Substitutions in a nanobody against a PTS EIIA domain protein

The target is a PTS EIIA type-4 domain-containing protein from Clostridia.

Target sequence: MVAFVITGHNHFASGMISAVEMIMGEQKNVGIVDFLPEDDINVLDRKLMESFEKLDTTEGVIIFADLPGGSPFNRSMVMLAENPKFNIHVLSGTNLPLLVEALNARTYTSGVSQMIADLVNISSSTIVYGNKMLEDHMGKE

Starting nanobody, numbered sequentially: EVQLVESGGGLVQTGDSLRLSCAASGSSISSISRAWFRQAPGKQRELVARVSFLGIKLYADFAKVRFTISRDTAKQTVYLQMSSLRPEDTAVYYCAVPQGNEAYWGQGTQVTVSS

Computed backbone of the complex, before any changes:
Amino acid sequence: MVAFVITGHNHFASGMISAVEMIMGEQKNVGIVDFLPEDDINVLDRKLMESFEKLDTTEGVIIFADLPGGSPFNRSMVMLAENPKFNIHVLSGTNLPLLVEALNARTYTSGVSQMIADLVNISSSTIVYGNKMLEDHMGKE
Amino acid sequence: EVQLVESGGGLVQTGDSLRLSCAASGSSISSISRAWFRQAPGKQRELVARVSFLGIKLYADFAKVRFTISRDTAKQTVYLQMSSLRPEDTAVYYCAVPQGNEAYWGQGTQVTVSS
Repeated sequence: MVAFVITGHNHFASGMISAVEMIMGEQKNVGIVDFLPEDDINVLDRKLMESFEKLDTTEGVIIFADLPGGSPFNRSMVMLAENPKFNIHVLSGTNLPLLVEALNARTYTSGVSQMIADLVNISSSTIVYGNKMLEDHMGKE
Repeated sequence: EVQLVESGGGLVQTGDSLRLSCAASGSSISSISRAWFRQAPGKQRELVARVSFLGIKLYADFAKVRFTISRDTAKQTVYLQMSSLRPEDTAVYYCAVPQGNEAYWGQGTQVTVSS
């Protein structure tokens, strides 16, 4: 089972997992790394490394970061480069549907590279404009 | 406990169509996500198609044009419509349901496509 680490500004990671747990129940092999206002880069790095050391990383790690170019994302990219033994892959722009899809997929997917490809492929479908859905239902055309 | 029963397999000729069904049962089923996998003799089990809880459908490259996945959540049933079947589609077809930290698998249905 691929290890997941969720990281982001403030309570992004803890907030996302709380929503996941309401929808799907408790999830195993998931690390939560909040980058709090009082944290510096060294604390963030320590939190990330502690997650990798606690998780089962034998099938690799996907890090789900909030914003591309933010500190959680940038430090995750450094961890990827400096720690090849964990087979780290980093995604940004994480939203709840993408994370739920990933958690489902890791139960029966054949590997981390295929999972990344699938998640990127569906990413544009995770945002739904509800007004358009209503228009399509009423018009049928 | 989750039980999955595939049906609709059989022996068909090249070019034929076939519709597979998989009914899920059990008082603990909460997931509406569904997948079809296949395994040919001597090969690894491979994804054919899946539908997420959002209704997003994903297909293996070999299935994108010829196969269609659909589900009926009220009946807890997933379908695989297969068209333009070829001998290389010969395999045991399995349905799967991801729930919690596990995937549940059916026993499979045999599809055999003759020349």

The structures here are computed rather than measured, so every effect on binding is a prediction.

1. What does R34I/S52N/F53M/N101L do to the starting nanobody, our first template? Result: A large predicted loss. In the template, F53 in CDR2 rests against target P97 and V100, and N101 in CDR3 hydrogen-bonds to the backbone of target E26 and K28. Binder R34 and S52 make only glancing contact. The mutant cannot be placed reliably on the target, so no single substitution can be blamed.

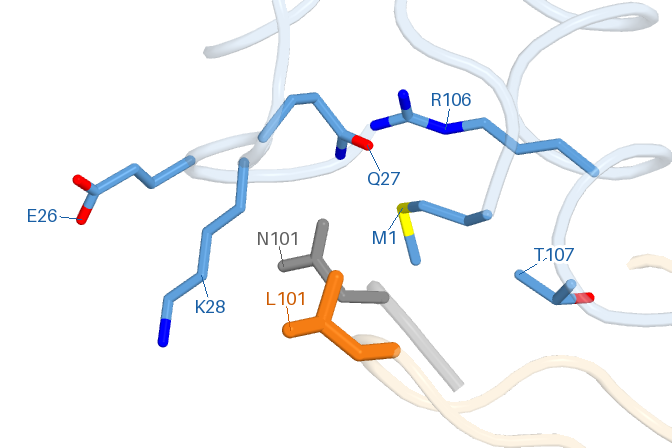
N101L near target E26, Q27 and K28, with the old side chain gray, the new one orange and target residues blue. Each close-up shows one of several predicted models, with close polar atoms joined by dashes; the description keeps to bonds found in a majority of the models.

2. How does F53L/G100N/N101D compare with the same template? Result: It is expected to reduce affinity. The smaller L53 keeps target V100 but loses P97, while binder N100 makes no lasting contact. Binder D101 retains the backbone bond to target K28 but loses the one to E26, perhaps because aspartate lacks asparagine's donor group.

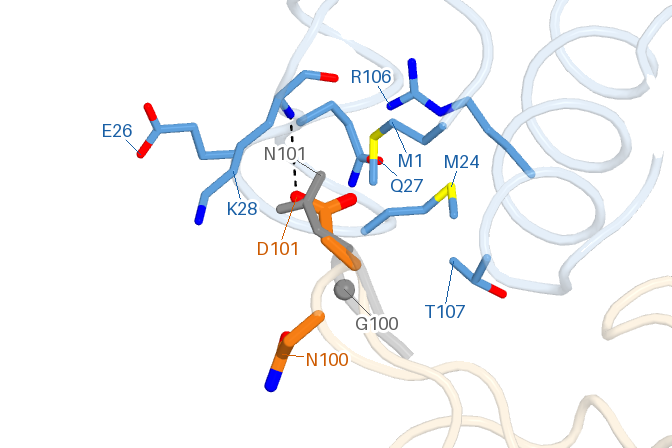
N101D and G100N beside target M24, E26, Q27 and K28.

3. What happens with L54Y alone, in CDR2? Result: A predicted loss. Leucine touches target P97, and tyrosine reaches both P97 and V100. The contacts do not explain the outcome, but they show that touching more of the target need not help.

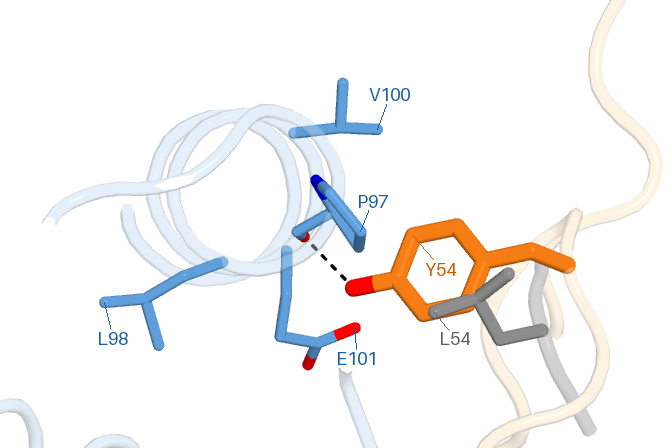
L54Y beside target P97, L98, V100 and E101.

4. What is the effect of A96D, at the base of CDR3? Result: Affinity is expected to fall sharply. Alanine lies against target Y108, as do binder A35, F37 and W105, and the mutant has no dependable binding arrangement. Burying a charge in this nonpolar cluster is probably costly.

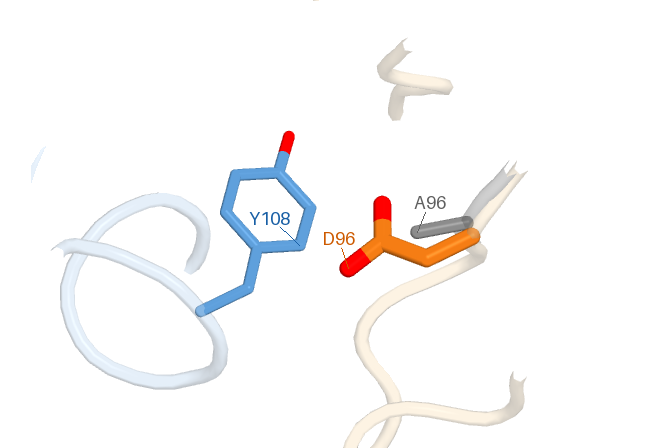
A96D near target Y108, with the mutant laid onto the template's pose.

5. How does S52L/G100F/A103T fare? Result: It gives a large predicted loss. Binder A103 sits against target T107 and Y108, whereas S52 and G100 only graze the target. All three replacements add bulk, so crowding is plausible, but the modeled complex is too uncertain to show where.

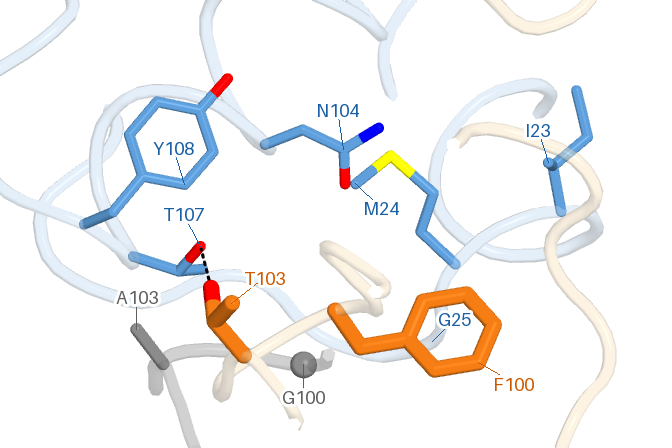
G100F and A103T near target I23, M24, T107 and Y108.

6. What follows from S52P/L54I/N101S? Result: The mutant is expected to bind less well. Binder P52 gains packing against target E101, and position 54 shifts from target P97 to I122. The shorter S101 loses the backbone bonds to target E26 and K28, and binder R50 leaves target Y108. Those lost bonds are a likely contributor, though their effect is not isolated.

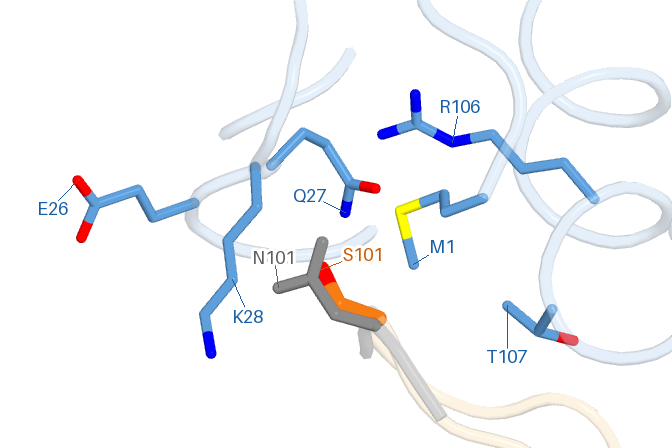
N101S beside target E26, Q27 and K28.

7. What does P98S do in CDR3? Result: A predicted gain, and this mutant becomes the template. Serine keeps proline's packing against target N104 and Y108 while adding hydrogen bonds to T107 and the N104 backbone. Its hydroxyl appears to suit this polar patch of helix. Elsewhere, binder S31 and F53 reach target I23, although binder R50 loses its salt bridge to target E101.

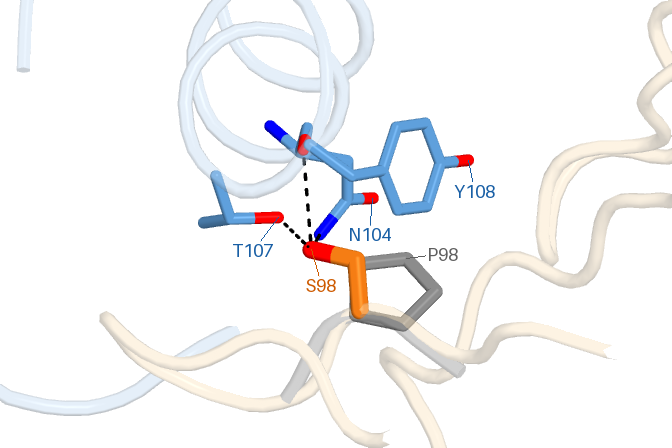
P98S beside target N104, T107 and Y108.

8. How does the new template respond to S33D in CDR1? Result: The substitution is expected to reduce affinity. Position 33 trades a hydrogen bond to target N104 for one to Y108 and brings a negative charge near target E101. Binder R50 regains its salt bridge, but I56 and L58 lose contact with target T126 and N121, respectively. In this setting, repulsion and lost packing may outweigh the new bonds.

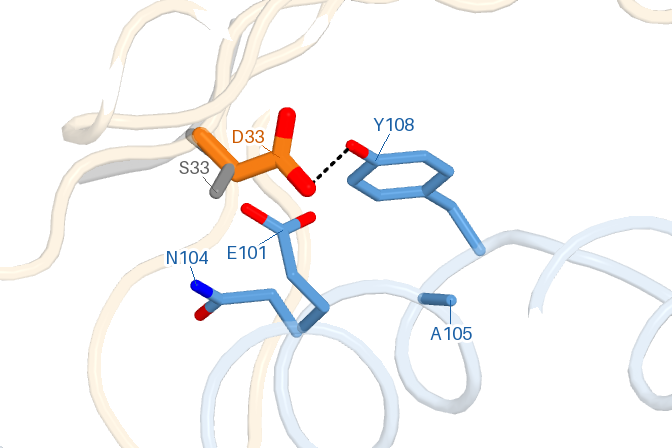
S33D among target E101, N104, A105 and Y108.

9. What if S33D comes as part of I32L/S33D/R34V/F53M? Result: The combination is expected to enhance affinity, and all four substitutions enter the template. D33 remains near target E101, but now packs against target Y108 and bonds to it through both side chain and backbone. The flexible M53 keeps target V100 and exchanges I23 for N104. Binder R50 engages target E101 and A105, while L32 and V34 make little or no contact. Since S33D alone is unfavorable, its partners may help seat it or offset its cost, but none can be credited individually.

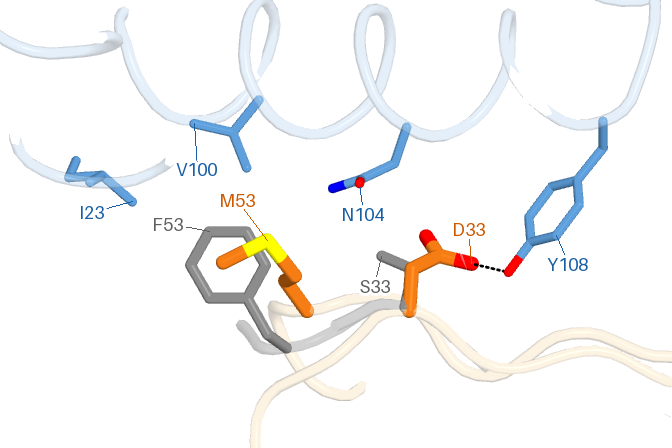
F53M and S33D with target I23, V100, N104 and Y108.

10. What comes of S98G on this template? Result: A large predicted loss. Serine hydrogen-bonds to target N104, T107 and Y108, whereas glycine merely brushes them. Binder A96 also loses its packing against Y108, and D33 its backbone bond there. The serine probably both grips the helix and steadies its neighbors, which a flexible glycine would do poorly.

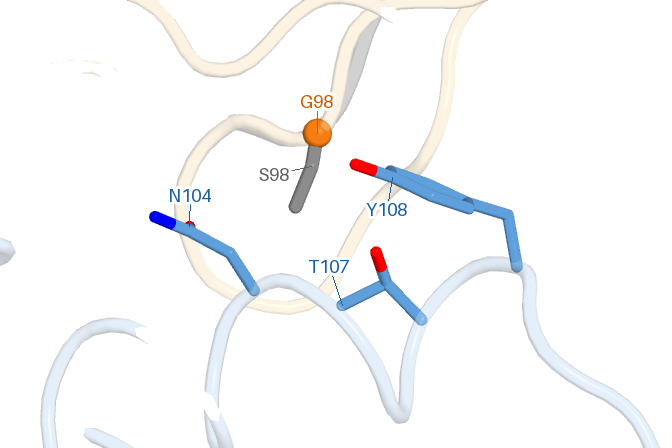
S98G beside target N104, T107 and Y108.

11. Where does R50Q/L54W/N101D/E102Y lead? Result: Predicted affinity drops steeply. In the template, binder R50 forms a salt bridge with target E101, L54 touches target P97 and E101, and N101 holds the target loop, while E102 is peripheral. Removing a positive charge near both target E101 and binder D33 could hurt, but without a reliable complex the cause stays open.

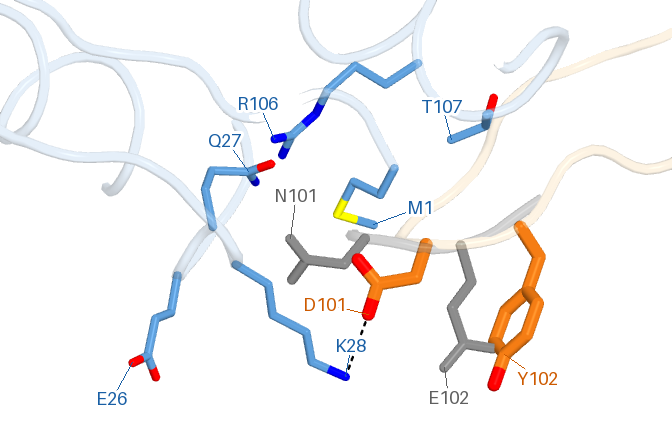
N101D and E102Y near target E26, K28 and T107.

12. What does G55N/K57I/G100N change? Result: It brings a predicted gain and becomes the template. None of these positions, two in CDR2 and one in CDR3, holds the target firmly before or after. Binder S98 does recover its bond to the backbone of target N104. An indirect effect on loop shape is possible, but contacts at the substituted sites offer no explanation.

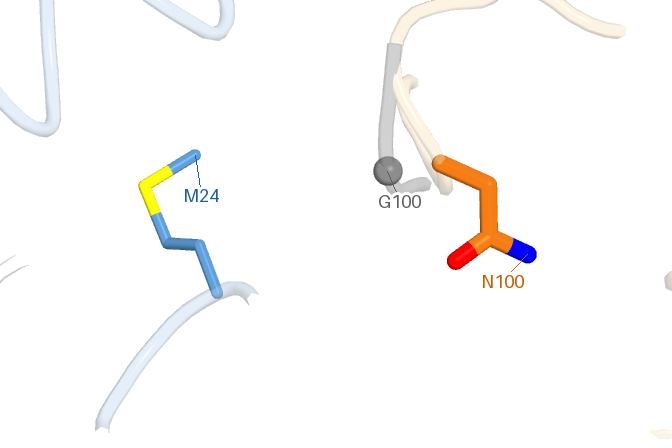
G100N near target M24.

13. How does S98T/N101Q/E102H, all in CDR3, compare? Result: It is expected to reduce affinity greatly. T98 still bonds to target T107 but loses serine's bonds to N104 and its contacts with Y108. Binder D33 also loses packing against Y108. Binder Q101 preserves the backbone bonds to target E26 and K28, and H102 stays marginal. Threonine's extra methyl group is therefore a suspect, though it is not tested alone.

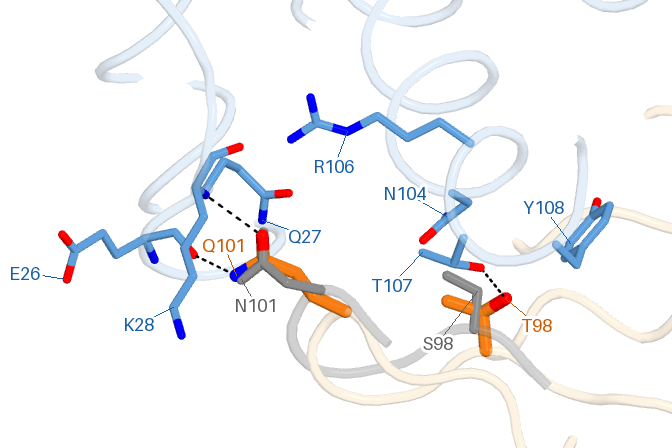
N101Q and S98T with target E26, K28, N104, T107 and Y108.

14. And S98A/N101D/E102S, at the same positions? Result: The predicted loss is large. A98 packs against target N104 and Y108 but makes none of serine's hydrogen bonds. Binder D101 touches target M1 and keeps the K28 bond, yet again loses the bond to E26, while S102 only skims target T107. Lost hydrogen bonding at both 98 and 101 probably contributes.

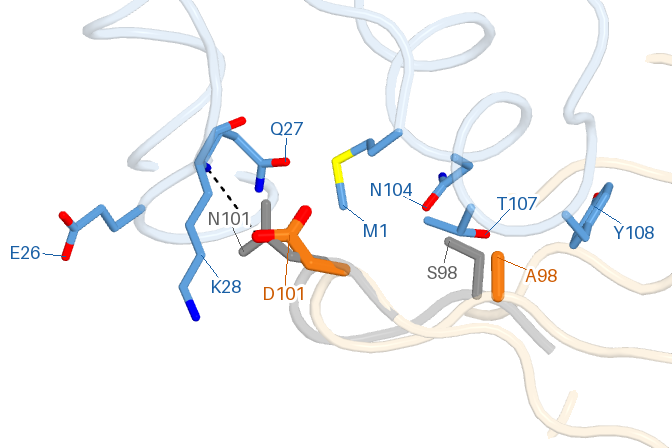
N101D and S98A with target M1, E26, K28, N104 and Y108.

15. What is the outcome of D33P/V34R/L58H/N101H? Result: A large predicted loss, leaving the template unchanged. The substitutions replace residues that contact target Y108 (binder D33), D118 (binder L58) and the E26 to K28 loop (binder N101). Proline could not reproduce aspartate's hydrogen bonding, but the mutant's placement is too uncertain to apportion the damage.

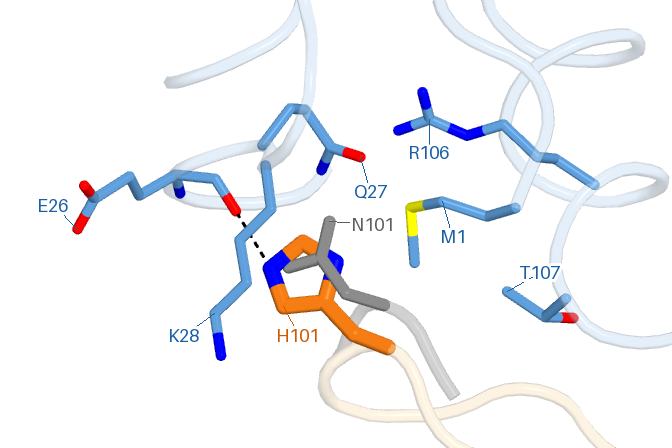
N101H near target E26, Q27 and K28.

The best design is mutant 12, which carries I32L/S33D/R34V/F53M/G55N/K57I/P98S/G100N. It shows a large predicted gain over the start, and its interface is modeled with confidence.

Final sequence: EVQLVESGGGLVQTGDSLRLSCAASGSSISSLDVAWFRQAPGKQRELVARVSMLNIILYADFAKVRFTISRDTAKQTVYLQMSSLRPEDTAVYYCAVSQNNEAYWGQGTQVTVSS

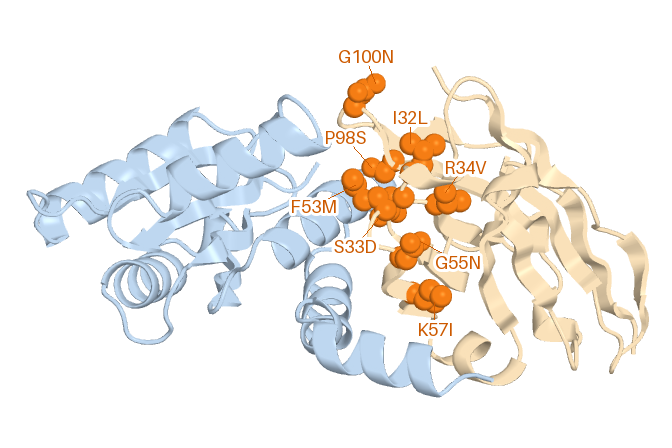
The final complex, with the target pale blue, the binder pale orange and side chains that differ from the start as orange spheres.

The predictions favor a binder that surrounds target Y108 with small nonpolar side chains (A35, A96, A103) and aromatic ones (F37, W105). Serine is preferred at binder position 98, where it hydrogen-bonds to target N104 and T107. In CDR2, the favored design pairs R50 with target E101 and lays hydrophobic M53, L54 and I56 over target P97, V100 and I122. An amide at binder position 101 appears to suit the backbone of target E26 and K28, although that position is only ever changed alongside others. Binder D33 is favored only together with its accompanying substitutions.

The predictions argue against aspartate at binder position 96, glycine at 98 and tyrosine at 54. With less certainty, because the evidence comes from combined substitutions, they also discourage threonine or alanine at 98 and the replacement of binder R50 or N101.